Side-chain replacements in a minibinder against a Rhizopus hydrophobic surface binding protein

Target, the hydrophobic surface binding protein from Rhizopus: MRFTPFALASTFAIAASAATLNPRASVEVQSCVNDLTSLQDQLKATSNAVNTYLSAAGSEGAVGVLNSEQALINAVDGASASCCTIHSAVFADEAASFISVAQVLAVDVESALNAMIAKKAEFDAVESTTPAVKADLQKLQPKVNTLTGCILTAMPESRHNDVTEYIAKINSAFSDVNTAFEN

Starting design, a 90-residue minibinder: SRKEIEAARAIATLKQMAKEFEAEQEKLAAKVARSGTKKTRERLARLKDKVLMFKYLIQRADQEDDIDMKITKIEILIKKAKAIEEVIAE

Backbone model:
Amino acid sequence: MRFTPFALASTFAIAASAATLNPRASVEVQSCVNDLTSLQDQLKATSNAVNTYLSAAGSEGAVGVLNSEQALINAVDGASASCCTIHSAVFADEAASFISVAQVLAVDVESALNAMIAKKAEFDAVESTTPAVKADLQKLQPKVNTLTGCILTAMPESRHNDVTEYIAKINSAFSDVNTAFEN
Amino acid sequence: SRKEIEAARAIATLKQMAKEFEAEQEKLAAKVARSGTKKTRERLARLKDKVLMFKYLIQRADQEDDIDMKITKIEILIKKAKAIEEVIAE
Repeated sequence: MRFTPFALASTFAIAASAATLNPRASVEVQSCVNDLTSLQDQLKATSNAVNTYLSAAGSEGAVGVLNSEQALINAVDGASASCCTIHSAVFADEAASFISVAQVLAVDVESALNAMIAKKAEFDAVESTTPAVKADLQKLQPKVNTLTGCILTAMPESRHNDVTEYIAKINSAFSDVNTAFEN
Repeated sequence: SRKEIEAARAIATLKQMAKEFEAEQEKLAAKVARSGTKKTRERLARLKDKVLMFKYLIQRADQEDDIDMKITKIEILIKKAKAIEEVIAE
């Protein structure tokens, strides 16, 4: 028996047929995943801006961080605009890419918020910076909650425990940053 | 709504204060250029830094679409304006 290559071709052809039969669900899922990838890029850019920020740069340096935070808020809104159009669970073959993106998102949000905690003293050293960062975080948190709720809705029930765990990590990171910026 | 009207008036007032602060910055810059001491050069540097942030935060507040967050940002700006007035008065 020498025809093992057909299994891969058959799998690919079946996936192409499923995408053809439900093109709107595939389009909405692809838009959501693409926008989550853009959000991941912005999370890394914001983490980098925060990690490299020094109070010696004064207000000009702080404005750079605040601009990256506004871009992050905008990227979360962009991802919600795509992901919240998915009103029912995706097919199982689409769920693997969703769970992977959701896992990376939770890590990246945690990293960005922890970077902000680590830089609290540098923000305090430039007047008005800490209150402005806090205001951006207060705006960001409910928008992330909206996005993660939409991701959970799009996920098959068999994956809800995994997604709920990632949401809990995000919520814990926001609790930590809210505590650090309380005053 | 009344909150939106009050916020718009506060933003307009803050924009006018920014123009006045820039004028004071220009006056101090001219004095420093003519006969600046270390103290007045440092005061000019602090003033420039504070005015830069003040103008930036006005733009952020003006662009804010959430009225409660806009009011929060306006409150930050009012405190910043007082700090700038103190530097000018030194």

The site has two mainly helical parts. One runs from Gly58 to Gln70 of the target and includes Ser59, the nonpolar Val63 and Leu66, and the polar Asn67. The other begins in a loop bearing Glu127 and Ser128 and continues along a helix from Pro131 to Lys139. The binder lays its second helix mostly against the first part, while its third helix and the connecting loop face the other. All structures and binding outcomes here come from computational prediction, and none has been tested experimentally. Each candidate is built from and compared with the baseline, the best design up to that point.

The first candidate, K82P, is expected to enhance affinity. Position 82 lies in the binder's third helix, and neither lysine nor proline makes a lasting contact with the target, so the contacts do not explain the gain. Proline usually disturbs a helix, and any benefit here is presumably indirect. K82P enters the baseline.

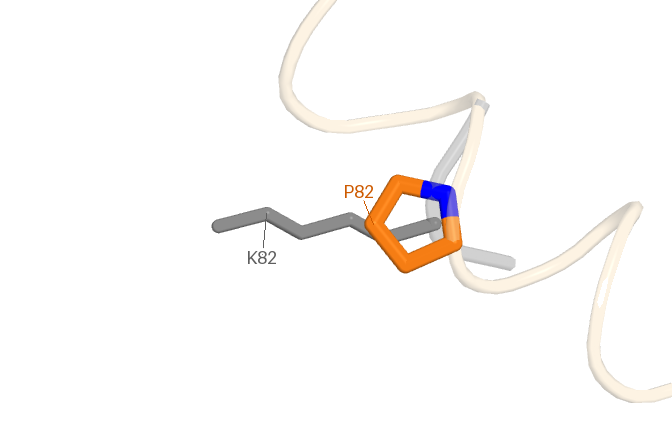
K82P is shown with no target residue near enough to draw, in the close-up colours of gray for the old side chain, orange for the new and blue for any target residues. These views use one predicted model apiece and draw its polar contacts as dashes; some don't hold up in repeat predictions, and the text doesn't count them.

Combining R60I, M69Q and K80R is expected to reduce affinity sharply. In the binder's second helix, Arg60 hydrogen bonds to the target's Gln70 and Leu66 backbone and forms a salt bridge with its Asp136. Isoleucine cannot make these polar links and merely rests against Gln70. In the third helix, Gln69 only grazes the target's Ala135, Gln138 and Lys139, where methionine sat closely. Arg80 keeps the lysine's contact with target Ser128 but not its salt bridge to Glu127, and the binder's Asp65 loses its bridge to target Lys139. With so much changed, no single replacement can be blamed, and the baseline stands.

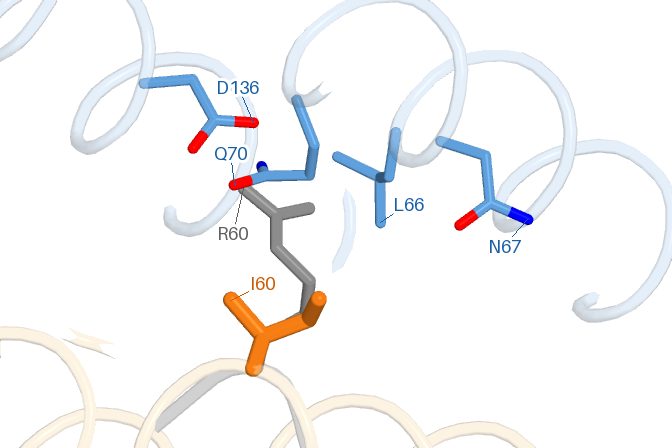
R60I is shown with target residues Leu66, Asn67, Gln70 and Asp136.

I78T leaves predicted affinity essentially unchanged. The replacement puts a smaller, more polar side chain in the third helix, at a position where neither residue engages the target. It is not adopted at this stage.

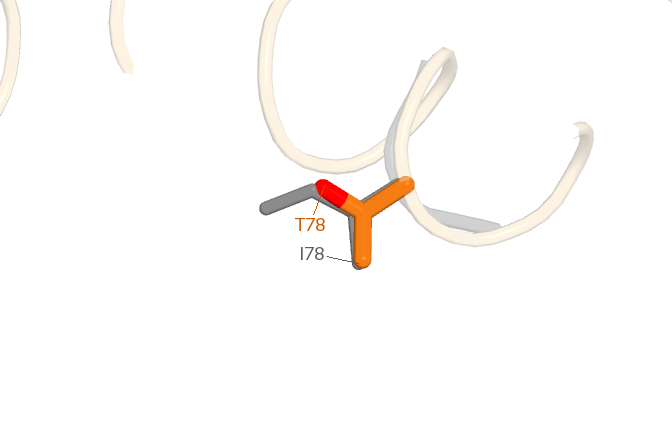
I78T is shown with no target residue close enough to appear.

A reduction in affinity is expected from M69N. The binder's long, flexible Met69 spans the target's Ala135, Gln138 and Lys139, whereas the shorter asparagine reaches only Lys139. The likely cost is lost nonpolar contact, for which a neutral amide offers little in return. Methionine stays.

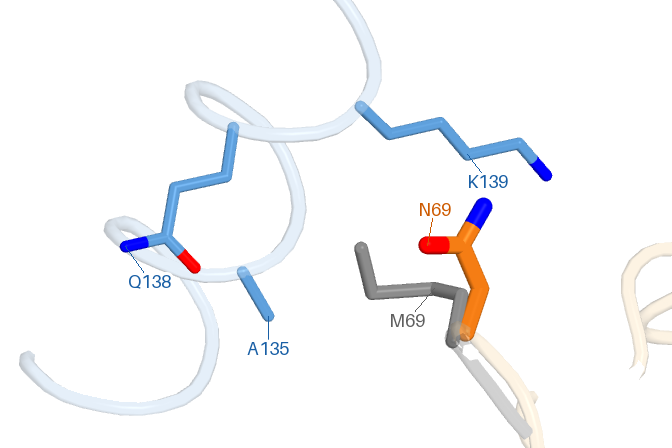
M69N is shown beside Ala135, Gln138 and Lys139 of the target.

With R43Q, affinity is expected to stay about the same. This second-helix position has no sustained contact with the target as arginine or glutamine, so its positive charge appears to matter little. The baseline keeps Arg43.

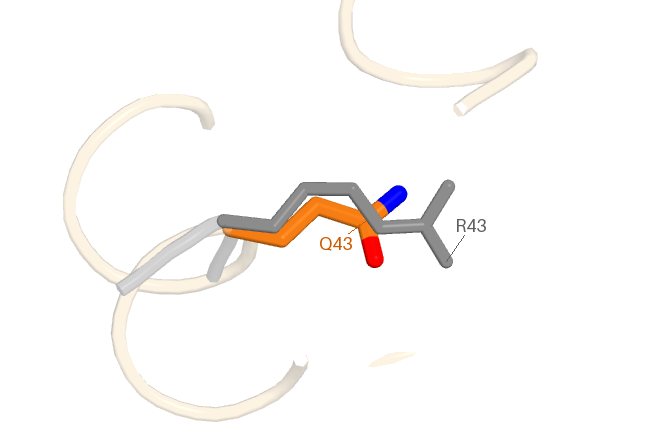
R43Q is shown without target residues, as none lies near enough to draw.

Y56S is expected to reduce affinity greatly. The binder's Tyr56, in the second helix, lies across the target's Val63, Leu66 and Asn67 and hydrogen bonds to both the side chain and backbone of Asn67. Tyrosine suits this spot by offering a broad ring to the nonpolar residues and a hydroxyl to the polar one. Serine has the hydroxyl without the reach and touches only Val63. The effects also spread: the binder's Arg60 lets go of target Gln70, its Asp65 loses the bridge to target Lys139, and its Lys73 comes close to that like-charged lysine. Tyr56 is retained.

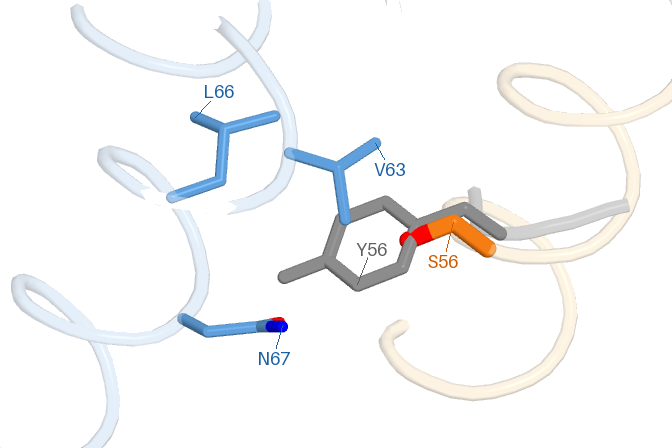
Y56S is shown against target residues Val63, Leu66 and Asn67.

The neighbouring replacement L57F is also expected to cause a large drop in affinity. The binder's Leu57 only brushes the target's Leu66, Ser128 and Ala132, and phenylalanine makes fuller contact with all of them. However, the binder's Asp49 loses its close fit and a backbone hydrogen bond with target Ser59, and its Met53 loses contact with target Val63. The ring may act as a wedge, filling its own space while lifting the helix nearby. Leucine remains.

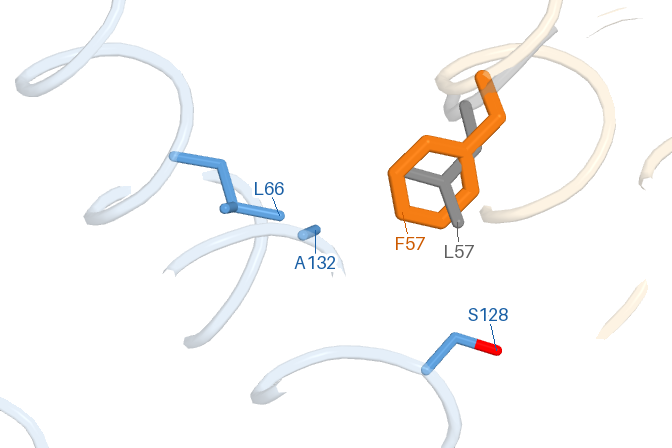
L57F is shown with the target's Leu66, Ser128 and Ala132.

For D49Y, the expected reduction in affinity is severe. Asp49, in the binder's second helix, sits against the target's Ser59 and hydrogen bonds to its side chain and backbone. A compact carboxylate is well suited to accepting such bonds, and a bulky ring probably cannot reproduce that geometry. The tyrosine candidate has no reliably predicted binding arrangement, so its contacts cannot be described. Asp49 is kept.

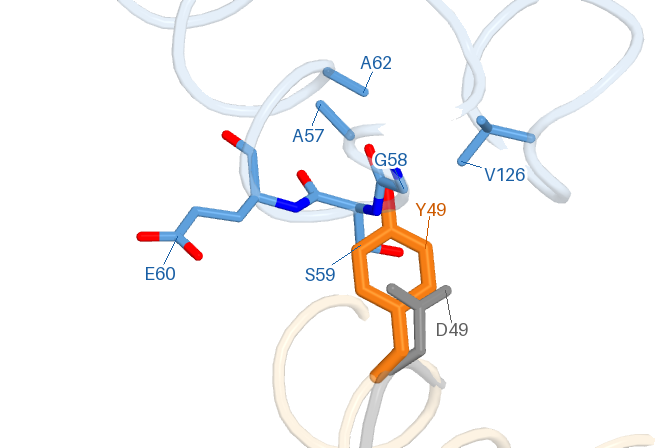
D49Y, with the variant superimposed on the earlier design's pose, is shown near target residues Ala57, Gly58, Ser59, Glu60, Ala62 and Val126.

Together, I67V, I78T and A83V are expected to enhance affinity. All are in the third helix, and positions 67 and 78 stay clear of the target before and after. Ala83 has only a glancing contact with the target's Glu127, while the larger valine settles against it. This is a plausible source of the gain, particularly as I78T was neutral alone, but A83V is not tested separately. All three replacements join K82P in the baseline.

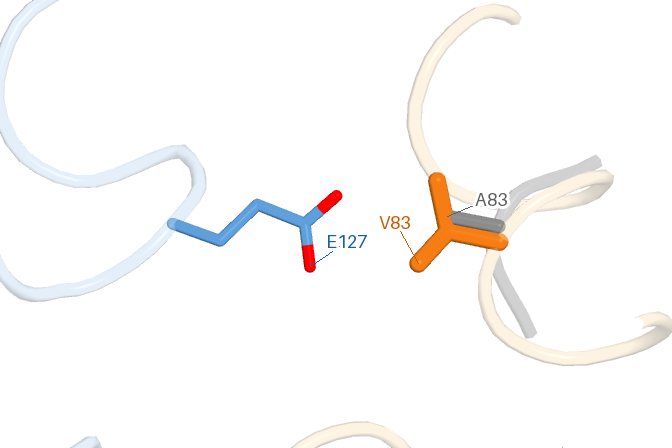
A83V is shown next to the target's Glu127.

The candidate carrying L52M, R60Q and D65L is expected to reduce affinity substantially. In the second helix, Leu52 contacts the target's Ser59, and methionine extends this to its Glu60 and Val63. Gln60, however, loses the arginine's hydrogen bonds and its salt bridge to target Asp136, and scarcely reaches Gln70. In the binder's loop, Leu65 gives up the aspartate's bridge to target Lys139, which the binder's Lys73 again approaches. The polar losses appear to outweigh the added contact, though their shares cannot be separated. None of these replacements is kept.

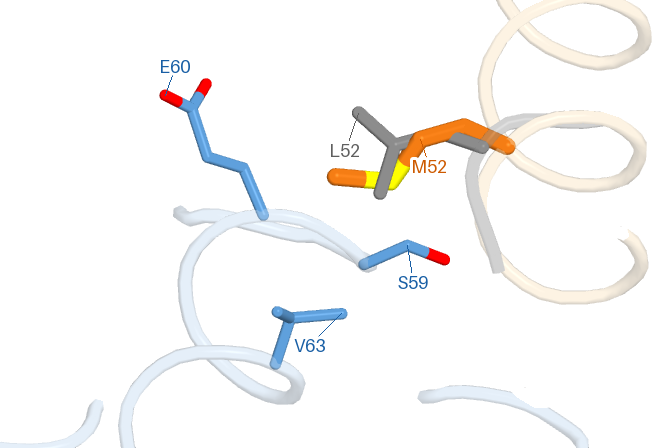
L52M is shown with Ser59, Glu60 and Val63 of the target.

Y56K is expected to reduce affinity by a wide margin. The prediction cannot place this candidate on the target with confidence. Lysine is long enough to reach, but lacks the flat ring and would bring a charge to the target's Val63 and Leu66. Taken with Y56S, this suggests that neither length nor a hydroxyl alone substitutes for tyrosine, which stays in place.

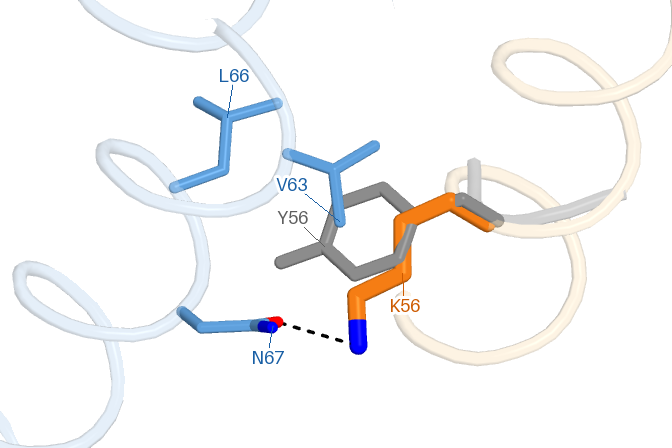
Y56K is shown beside the target's Val63, Leu66 and Asn67.

D66N is expected to reduce affinity. It removes a negative charge from the binder's loop, but neither aspartate nor asparagine holds a contact with the target, leaving the loss unexplained by direct interactions. A change in loop shape or in longer-range attraction to target Lys139 is possible. Asp66 remains in the baseline.

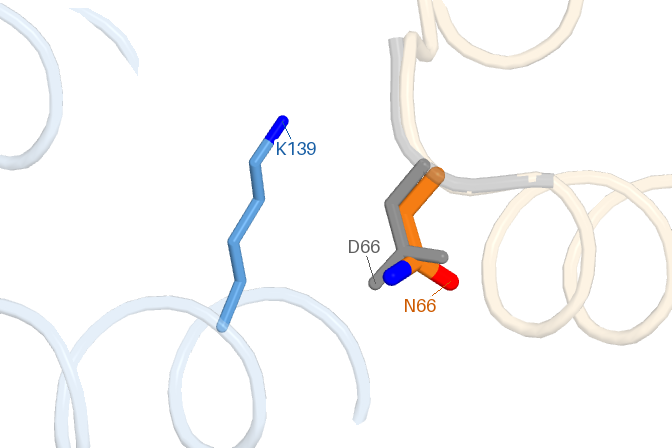
D66N is shown with target residue Lys139.

A steep fall in affinity is expected when L52A, L57Y and M69E are made together. No dependable complex is predicted, so only the chemistry can be compared. Ala52 shortens a side chain that lay against target Ser59, Tyr57 adds a ring where phenylalanine fared poorly, and Glu69 puts a charge where methionine met the target's Ala135, Gln138 and Lys139. Any of these could contribute, and the baseline is unchanged.

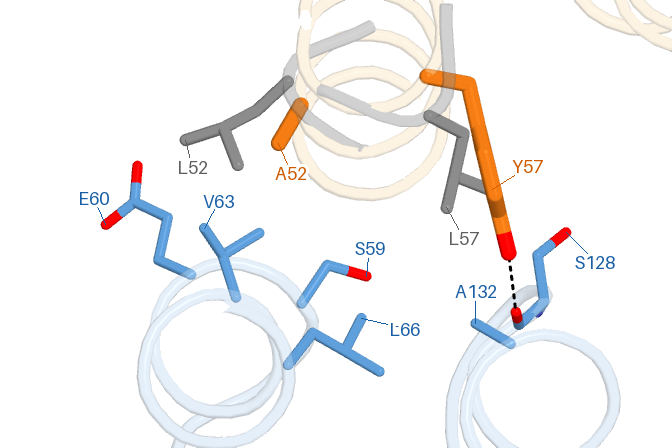
L57Y and L52A are shown with target residues Ser59, Glu60, Val63, Leu66, Ser128 and Ala132.

M69D is expected to have little effect on affinity. Like asparagine earlier, aspartate gives up the target's Ala135 and Gln138 and touches only Lys139, and the binder's Asp65 also loses its bridge to that lysine. Attraction between the new negative charge and Lys139 may compensate in a way asparagine could not, although Asp69 shows no salt bridge and the two candidates come from different baselines. Met69 is retained.

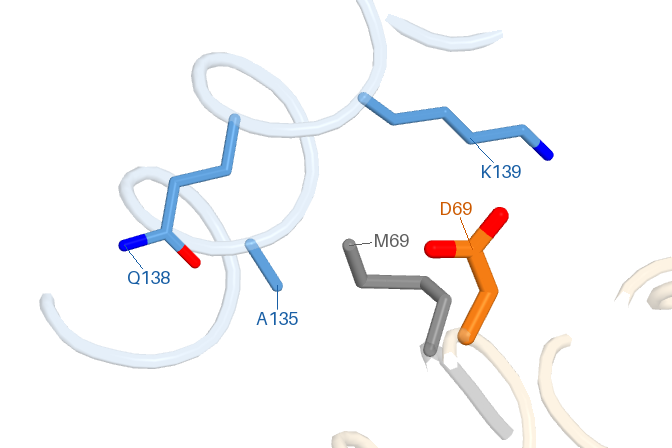
M69D is shown near the target's Ala135, Gln138 and Lys139.

K50L, Y56S and K80R in combination are expected to reduce affinity heavily. In the second helix, Leu50 trades the lysine's salt bridge with target Glu127 for simple side-chain contact, while Arg80 preserves the bridge from position 80. Ser56 again reaches only target Val63. The binder's Arg60 shifts from target Gln70 toward Leu66, and its Lys73 nears target Lys139. Since Y56S alone produced a similar pattern and a large loss, it may well account for this one, and little can be concluded about the other replacements. The candidate is set aside.

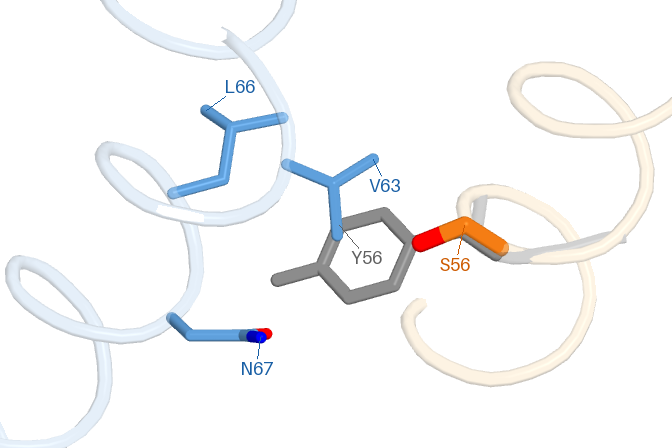
Y56S, as modelled in this combination, is shown with target residues Val63, Leu66 and Asn67.

K80L is expected to enhance affinity. The binder's Lys80, in the third helix, forms a salt bridge with the target's Glu127, and leucine instead lies against that residue, as Val83 does. The binder's Lys50 also loses its bridge to Glu127, and its Met53 loses contact with target Val63, so a tally of contacts would not suggest a gain. Exposed salt bridges can be worth little in water, and nonpolar contact with the glutamate, together with leucine's strong preference for helices, may be worth more. K80L is adopted.

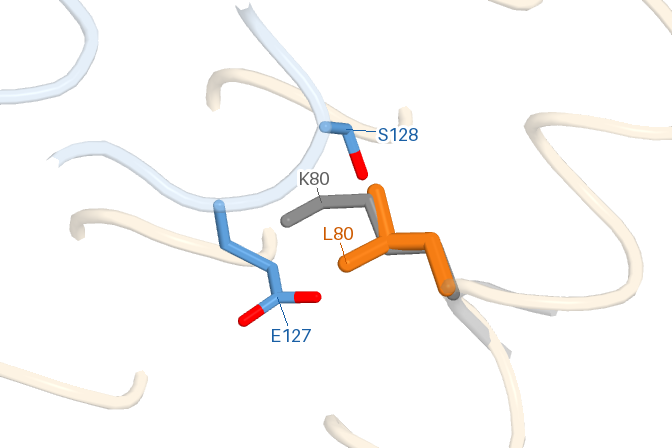
K80L is shown with Glu127 and Ser128 of the target.

This baseline is the best design overall. It carries I67V, I78T, K80L, K82P and A83V, has a confidently predicted interface, and is expected to bind far more strongly than the starting design.

Final sequence: SRKEIEAARAIATLKQMAKEFEAEQEKLAAKVARSGTKKTRERLARLKDKVLMFKYLIQRADQEDDVDMKITKIEILTKLAPVIEEVIAE

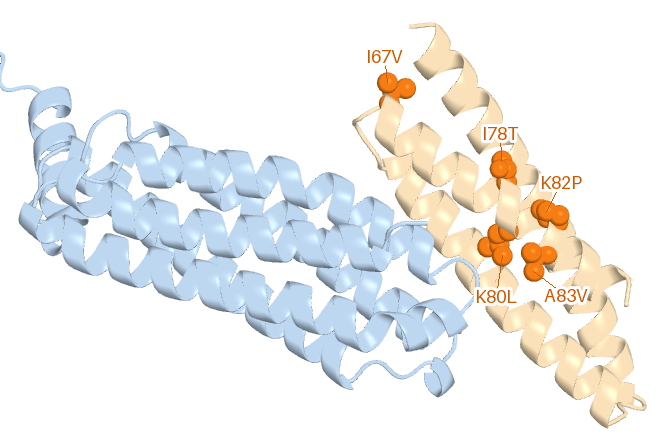
The final complex is shown with the target in pale blue, the binder in pale orange and the side chains that differ from the start as orange spheres.

Against this target, the predictions favor preserving the binder's second-helix contacts. Position 49 calls for a compact hydrogen-bond acceptor, aspartate, at target Ser59, and position 56 for tyrosine across the target's Val63, Leu66 and Asn67. The nonpolar Leu52 and Met53 lie between them. Arginine appears to suit position 60, where it links the target's Leu66, Gln70 and Asp136, although it is only ever replaced alongside other residues.

On the other side of the site, the predictions favor acidic loop residues near target Lys139, with the binder's Glu64 forming the salt bridge and Asp66 left intact. Methionine at position 69 covers the adjoining target helix, with aspartate tolerated there, and the binder's Ile76 meets target Pro131. Beside target Glu127, the preferred side chains are the nonpolar Leu80 and Val83, despite the opportunity for charge pairing. The changes to avoid are a bulky ring at position 49 or 57, a small or positively charged residue at 56, asparagine at 66 or 69, and added local contact that costs the hydrogen bonds along the second helix.